The binder covered a largely hydrophobic surface of helices, strands and loops on a nitroreductase family deazaflavin-dependent oxidoreductase from Gordonia, together with a neighboring patch rich in arginine and lysine.

Target sequence: MAGYPPRNDTPDTPVLLPAPIERIVLGLQPVLGPIARRTPALATITHRGRVTGETFRTPVRAFRGDGVLAVAMIHGTTDWVRNILAAGAADVRLSGTQCHIVNPRVVPVGGDADGLPDAARKALRRSAVFVADIG

Starting minibinder, 75 residues: QDNPSEDLYMAFYAALFALAEVVIKALRKALADKKLSNSEIVKKARDILKELFKKYGSDAFNKIIDLILDEFDDD

Co-folded model of the target and the binder:
Amino acid sequence: MAGYPPRNDTPDTPVLLPAPIERIVLGLQPVLGPIARRTPALATITHRGRVTGETFRTPVRAFRGDGVLAVAMIHGTTDWVRNILAAGAADVRLSGTQCHIVNPRVVPVGGDADGLPDAARKALRRSAVFVADIG
Amino acid sequence: QDNPSEDLYMAFYAALFALAEVVIKALRKALADKKLSNSEIVKKARDILKELFKKYGSDAFNKIIDLILDEFDDD
Repeated sequence: MAGYPPRNDTPDTPVLLPAPIERIVLGLQPVLGPIARRTPALATITHRGRVTGETFRTPVRAFRGDGVLAVAMIHGTTDWVRNILAAGAADVRLSGTQCHIVNPRVVPVGGDADGLPDAARKALRRSAVFVADIG
Repeated sequence: QDNPSEDLYMAFYAALFALAEVVIKALRKALADKKLSNSEIVKKARDILKELFKKYGSDAFNKIIDLILDEFDDD
């Protein structure tokens, strides 16, 4: 099974880290493993599978602005993005605080950063950004 | 497709972000007496990380490193 479906990788939502990445990650594990264990989880998005209804928790680097949440889509339009777009909402744990997000949307690479935190504006130089309102 | 096989990629991204933070902190400590600007520290971190992954020959790693390090840079 490939590491990502080809439909995730479009000009507007590019995949920055293509499959097969597992071999490379395994080769780096002696360095990255110890480092990752020393760093707290960034944010966790809880979402439901759009086909199965099963609950999933996906760690992400989330950027919080005034009333919005943004995440760089380094793997394009992945299943967690698709699940939230389909459901229209999700829950996120960020900095120990639980929050609810609504009105999910995707800003394509190079797209409009108005109303987004600076980190998301910078991320749009290179990737698409998932955006939602904090309800 | 509900199975989050993509969790490996997100875990890798989180680990790479953690590595970048460690490198930035180490550079700030090691070079404190040089009075380097934040952007100069970030540039050094960017170079170190790109050299570390150079042997894999992938522009994708450079793009992700740039994406992550942009977060640490001043506007």

The binder's first and third helices made most of the contacts. All structures and binding outcomes were computed, and none was measured. Each design was built on and compared with the template, the best sequence up to that point. Residues belong to the binder unless identified as the target's.

## Design 1: A60E/D75E

Introducing A60E/D75E gave essentially no shift in predicted binding. In helix 3, E60 kept alanine's contact with target P18 and traded target L17 for target I21. In the tail, E75 lost the salt bridge to target R121, suggesting that this pair was dispensable. The template was retained.

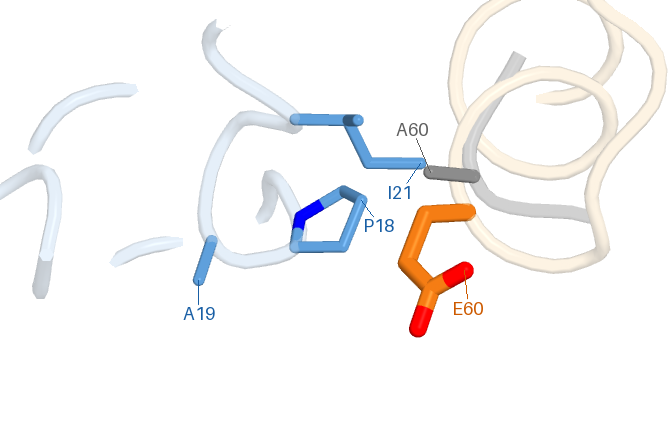
A60E near target P18 and I21, with the old side chain gray, the new one orange and target residues blue. Here and below, any dashes link polar atoms that lie close in one sampled model; a bond that most other predictions lack is treated as absent in the text.

## Design 2: F17D/D70E

Variant F17D/D70E behaved as a severely compromised binder in the prediction and was discarded. F17 in helix 1 had rested against target R61, and D70 in helix 3 had paired with target R126. No reliable pose emerged, so neither the lost ring nor the longer acid could be blamed.

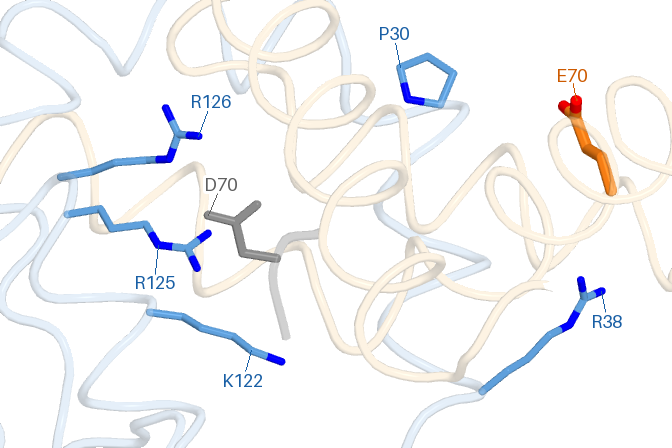
D70E laid onto the template's pose, near target K122, R125 and R126.

## Design 3: F53I/L67W

With F53I/L67W, the target was expected to be held more weakly, and the template stood. F53 in helix 2 had contacted target L28, and L67 in helix 3 had met target A123 and R126. Tryptophan may have been too bulky, but the variant's placement was too uncertain to tell.

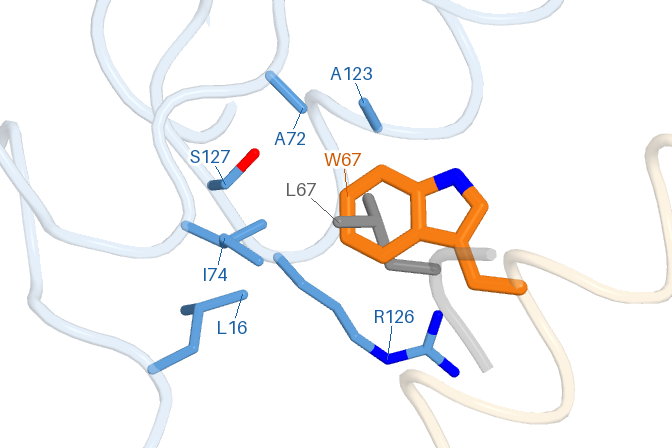
L67W among target L16, I74, A123 and R126.

## Design 4: F17S/L67F

Taken together, F17S/L67F appeared binding-neutral in the model and was not kept. Serine still touched target R61. F67 left target A123, retained target R126 and reached the hydrophobic target residues L16, L17 and I74. This packing may have offset the loss of the ring at position 17.

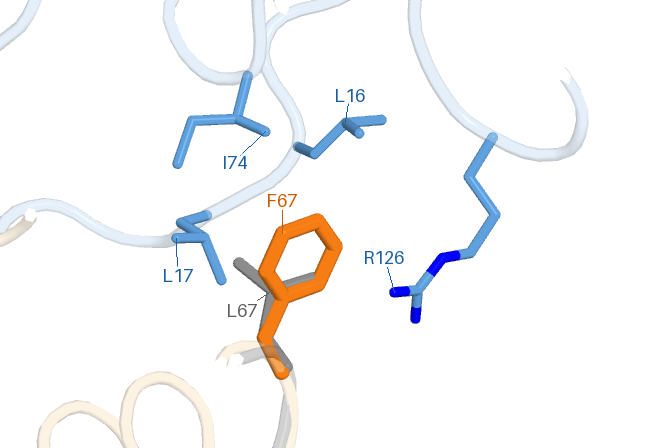
L67F beside target L16, L17, I74 and R126.

## Design 5: A11L/L67H

In the A11L/L67H variant, the predicted interaction was greatly strengthened. A11 in helix 1 had lacked a stable partner, whereas the longer leucine reached target P59. H67 kept the contacts with target A123 and R126, added target L16 and formed a hydrogen bond to target S127, which a leucine side chain cannot do. Either replacement could have supplied the gain, and both entered the template.

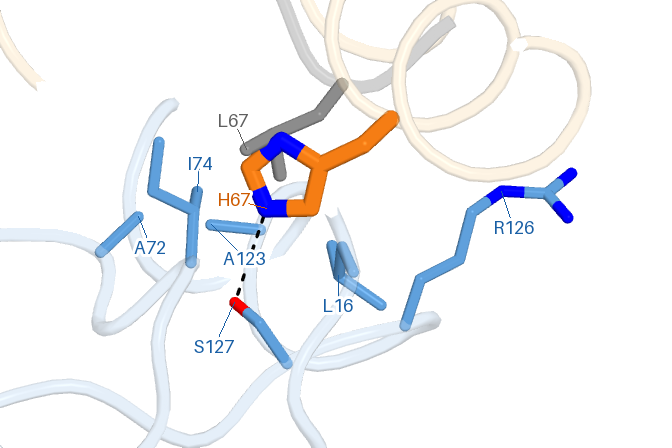
L67H among target L16, A123, R126 and S127.

## Design 6: D66G/D70T

D66G/D70T rendered the modelled binder far less sticky toward the target and was rejected. In helix 3, D66 had formed a salt bridge with target R126, and D70 with target R125 and R126. The variant had no dependable pose. Losing charge opposite these arginines was a plausible cause, although glycine may also have loosened the helix.

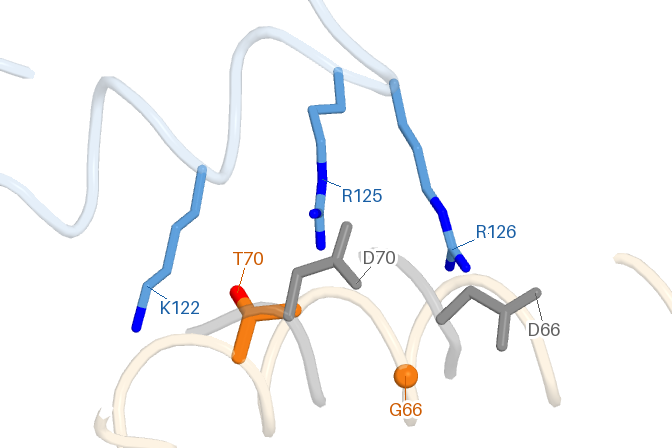
D66G and D70T opposite target K122, R125 and R126.

## Design 7: A60V/D73F

Introducing A60V/D73F left computed binding about the same, so the template was unchanged. Position 60 moved from target I21 to target P18 and P20, while tail position 73 lost its backbone hydrogen bond to target K122. The pose shifted, and new hydrogen bonds from S5 to target E22 and D7 to target T58 may have compensated.

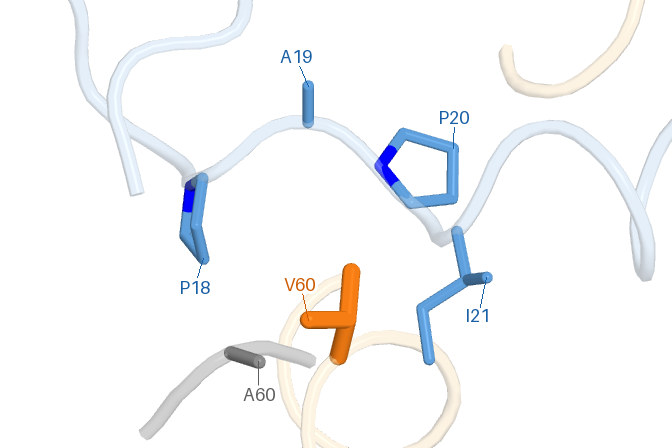
A60V beside target P18, P20 and I21.

## Design 8: E6Y/A60I

Variant E6Y/A60I was predicted to be a poorer binder and was dropped. E6 in helix 1 had lain against target T78 and D79, hydrogen-bonding to the latter's backbone despite their like charges. Tyrosine instead met target T58 and H75, and position 60 exchanged target I21 for target P18. The lost hydrogen bond may have outweighed any relief of repulsion.

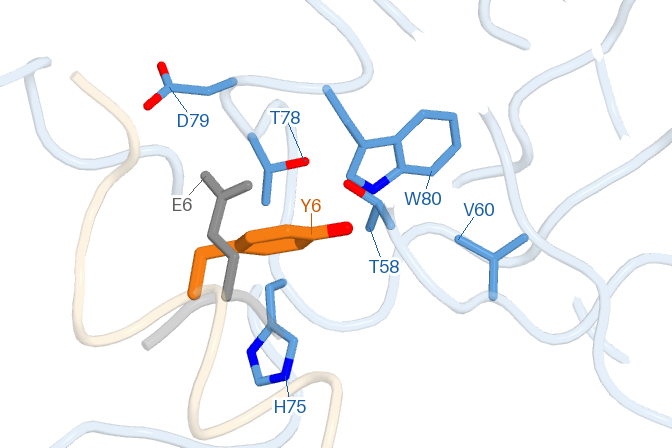
E6Y among target T58, H75, T78 and D79.

## Design 9: E21S/K63Y

With E21S/K63Y, the computed hold on the target was much weaker, and neither replacement was kept. E21 in helix 1 had only grazed target R38 and P40, as had K63 in helix 3 with target L16 and R126. The variant could not be placed reliably, and these marginal contacts did not explain the loss.

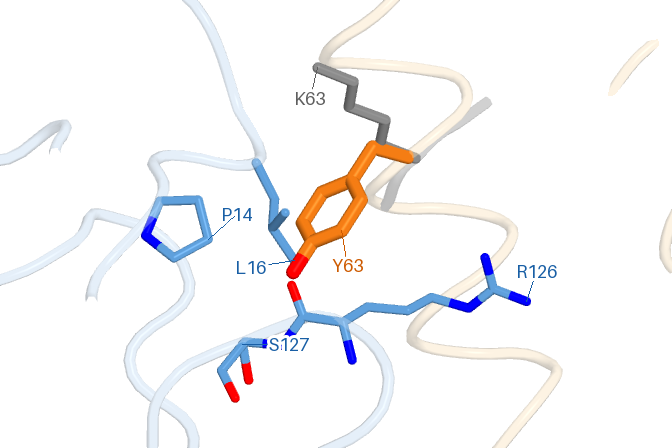
K63Y laid onto the template's pose, near target P14, L16 and R126.

## Design 10: L8A/I64L

As a pair, L8A/I64L appeared to disfavor predicted binding and was set aside. L8 in helix 1 had packed against target V25 and Q29, which alanine scarcely reached. In helix 3, L64 retained target L17 but lost target L16 and I74. Side-chain length at one site and branching at the other may both have mattered.

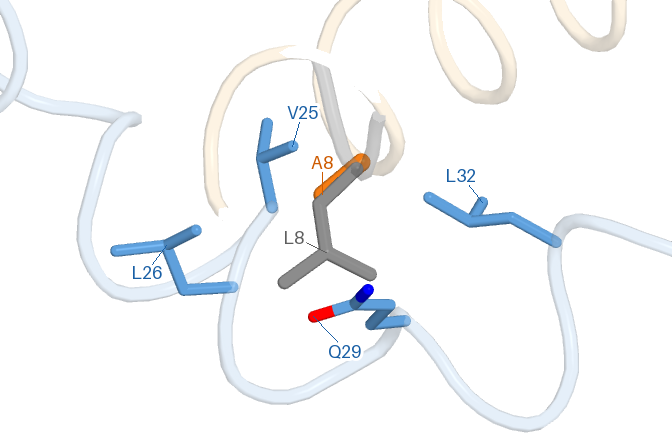
L8A facing target V25, L26, Q29 and L32.

## Design 11: E6A/H67V

In the E6A/H67V variant, the modelled interaction was greatly weakened, and the template stood. Neither new side chain could reproduce the hydrogen bonds from E6 to the backbone of target D79 or from H67 to target S127. Both also offered less packing surface, but without a trustworthy pose these explanations remained tentative.

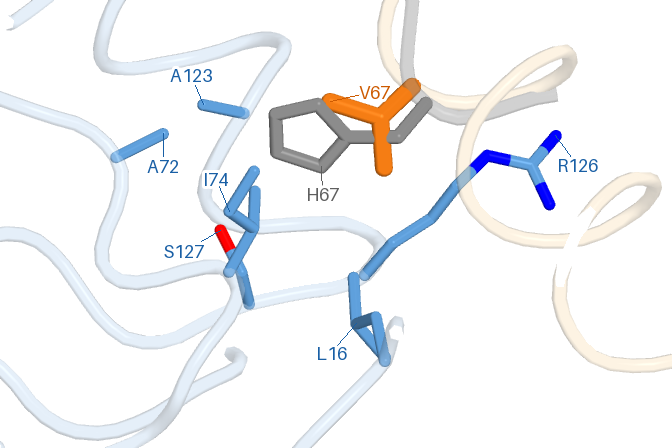
H67V among target L16, A123, R126 and S127.

## Design 12: F17R/D74M

F17R/D74M made the binder much less adherent in the prediction and was discarded. F17 had contacted target P40 and R61, while D74 in the tail had merely brushed target K122. An arginine facing target R61 may have been repelled, although the variant's binding geometry was unresolved.

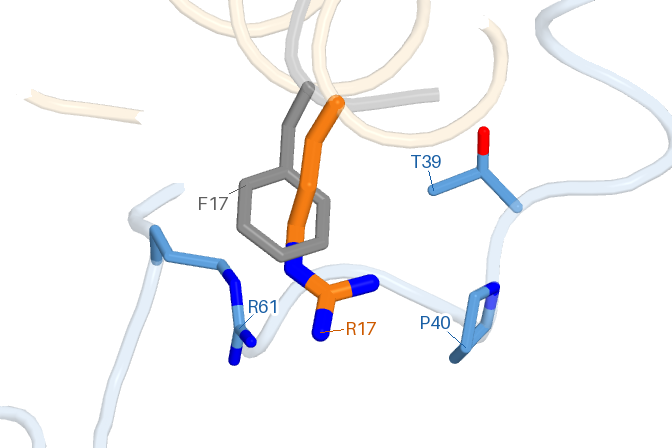
F17R near target T39, P40 and R61.

## Design 13: F12L/E21K

Introducing F12L/E21K produced a decline in predicted binding, and the template was retained. F12 in helix 1 had spanned target L17, V25, L28 and L32, and the smaller leucine no longer reached target L28. K21 found no lasting partner, and E6 rearranged its contacts. Poorer filling of the hydrophobic site was a plausible cause, though the charge reversal could have contributed.

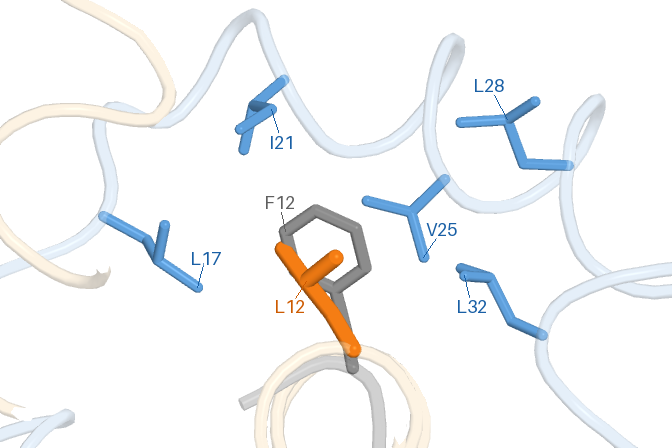
F12L among target L17, V25, L28 and L32.

## Design 14: F12M/A60V

Variant F12M/A60V behaved as a weaker binder in the model and was not adopted. Methionine kept target V25 and L32 but lost target L17 and L28, while V60 contacted target I21 as alanine had. Since A60V had also appeared in a neutral design, the missing aromatic ring was the likelier cause.

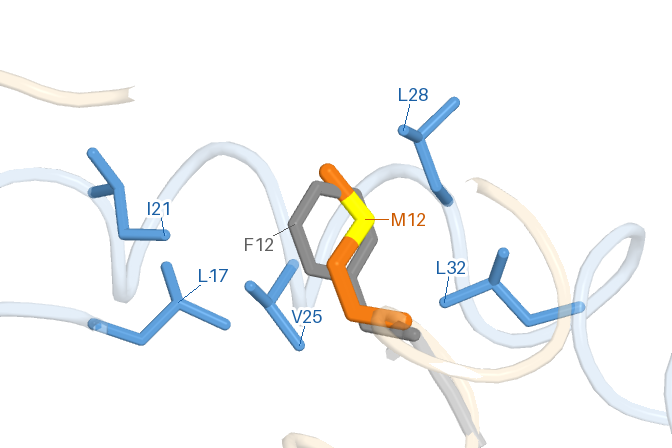
F12M among target L17, V25, L28 and L32.

## Design 15: Q1W/Y13F

With Q1W/Y13F, the target was predicted to be held less tightly, so the template stood. Q1 had lain along target G49, R50 and V51, hydrogen-bonding to the backbone there, whereas tryptophan made no persistent contact. In helix 1, removing the hydroxyl of Y13 preserved contact with target I74 but not target R61. Either loss could have mattered.

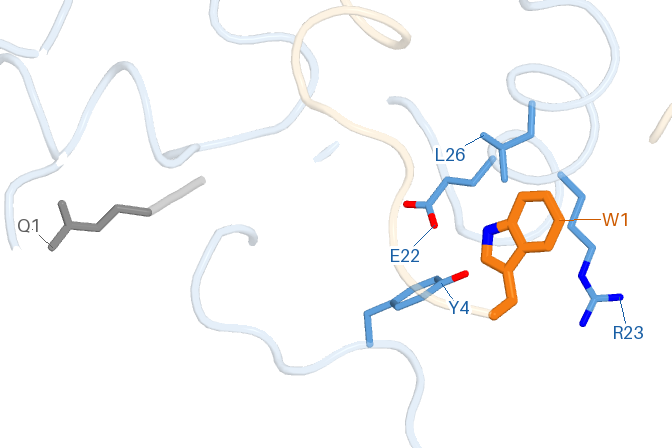
Q1W with target Y4, E22, R23 and L26.

## Design 16: S5K/Y13E

Taken together, S5K/Y13E appeared to favor computed binding. S5, early in helix 1, had had no steady partner, whereas lysine formed a salt bridge with target E22. E13 gave up tyrosine's contact with target R61, kept target I74 and hydrogen-bonded to target H75. These complementary polar pairs plausibly explained the gain, though their shares could not be separated. Both replacements joined the template.

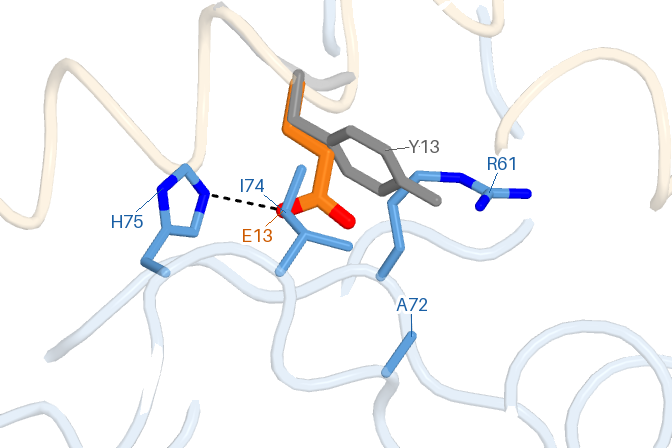
Y13E beside target R61, I74 and H75.

## Design 17: F17W/H67K

In the F17W/H67K variant, the predicted interaction was sharply weakened, and the design was rejected. W17 kept target R61 and added target T39. K67 retained target I74 but lost histidine's packing with target L16, A123 and R126, and brought a positive charge near target R61. Repulsion and lost packing probably contributed. Nearby, E13 exchanged its hydrogen bond to target H75 for a salt bridge with target R61.

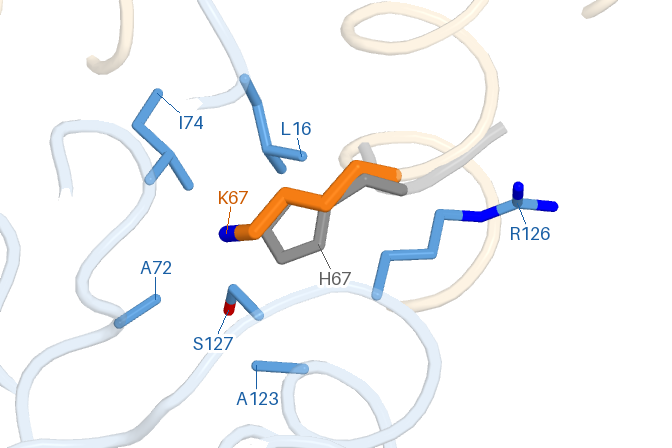
H67K among target L16, I74, A123 and R126.

## Design 18: Q1Y/A15S

Q1Y/A15S rendered the modelled binder less sticky and was not kept. Q1 had made hydrogen bonds with target R50, V51, T52 and N83, whereas tyrosine only leaned on target V51. In helix 1, position 15 left target I35 and hydrogen-bonded to the backbone of target L32. That bond apparently did not offset the lost terminal network and the withdrawal of F12 from target I21 and I24.

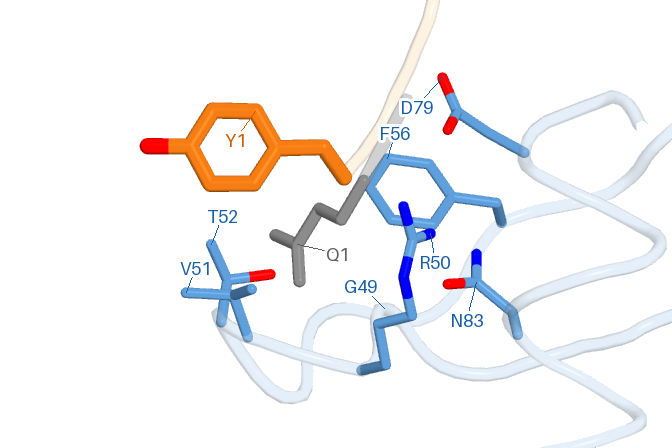
Q1Y near target R50, V51, T52 and N83.

## Design 19: D7V/A18V

Introducing D7V/A18V brought an improvement in predicted binding, and both helix 1 replacements were carried forward. V7 contacted target P59 as aspartate had, but offered a nonpolar surface to the proline ring. V18 kept alanine's contact with target I35 and extended to target R38 and T39. Better packing at either site may have been responsible.

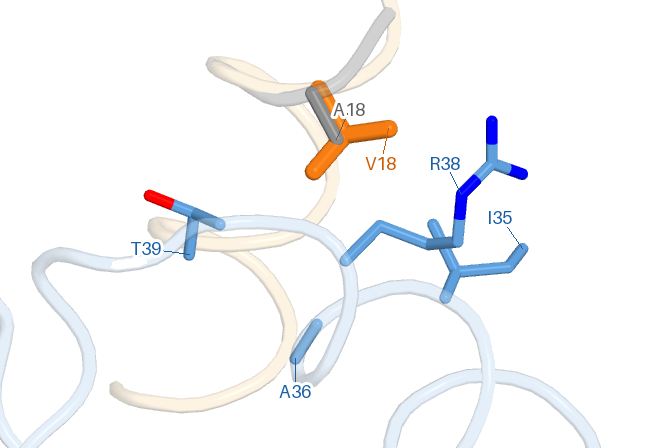
A18V beside target I35, R38 and T39.

## The resulting binder

The best design overall was design 19, which carried S5K/D7V/A11L/Y13E/A18V/L67H. It was predicted to bind far better than the starting sequence, with a confidently modelled interface.

Final sequence: QDNPKEVLYMLFEAALFVLAEVVIKALRKALADKKLSNSEIVKKARDILKELFKKYGSDAFNKIIDHILDEFDDD

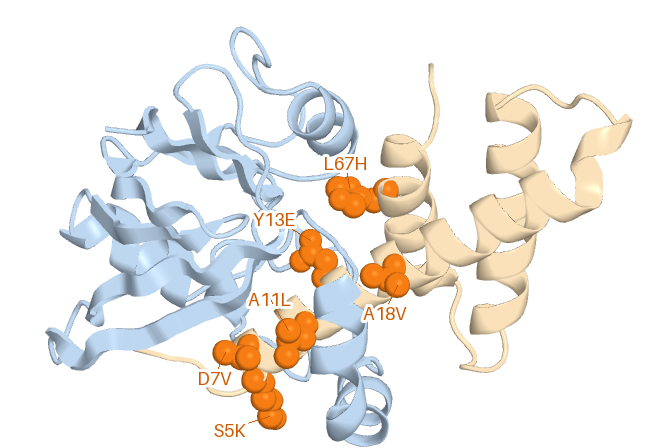
The final complex, with the target pale blue, the binder pale orange and side chains differing from the start as orange spheres.

The predictions favored a hydrophobic face on helix 1: phenylalanine at position 12 against target L17, V25 and L32, leucine at 8 against target V25 and Q29, aliphatic residues at 7 and 11 over target P59, and valine at 18 beside target I35. In helix 3, I64 extended this face to target L16, L17 and I74.

Around that core, they favored matched polar groups: Q1 near target R50 and V51, K5 opposite target E22, E6 at the backbone of target D79 and W80, and E13 at target H75. Histidine suited position 67, although its hydrogen bond to target S127 did not persist, and aspartates at 66 and 70 suited the patch around target R125 and R126. Positions 60, 73 and 75 appeared more tolerant.

Because replacements came in pairs, each preference remained an inference. On that basis, the predictions favored avoiding smaller side chains at 8 and 12, aromatics at 1, charged residues at 17, lysine, valine or tryptophan at 67, and removal of the acids at 6, 66 and 70.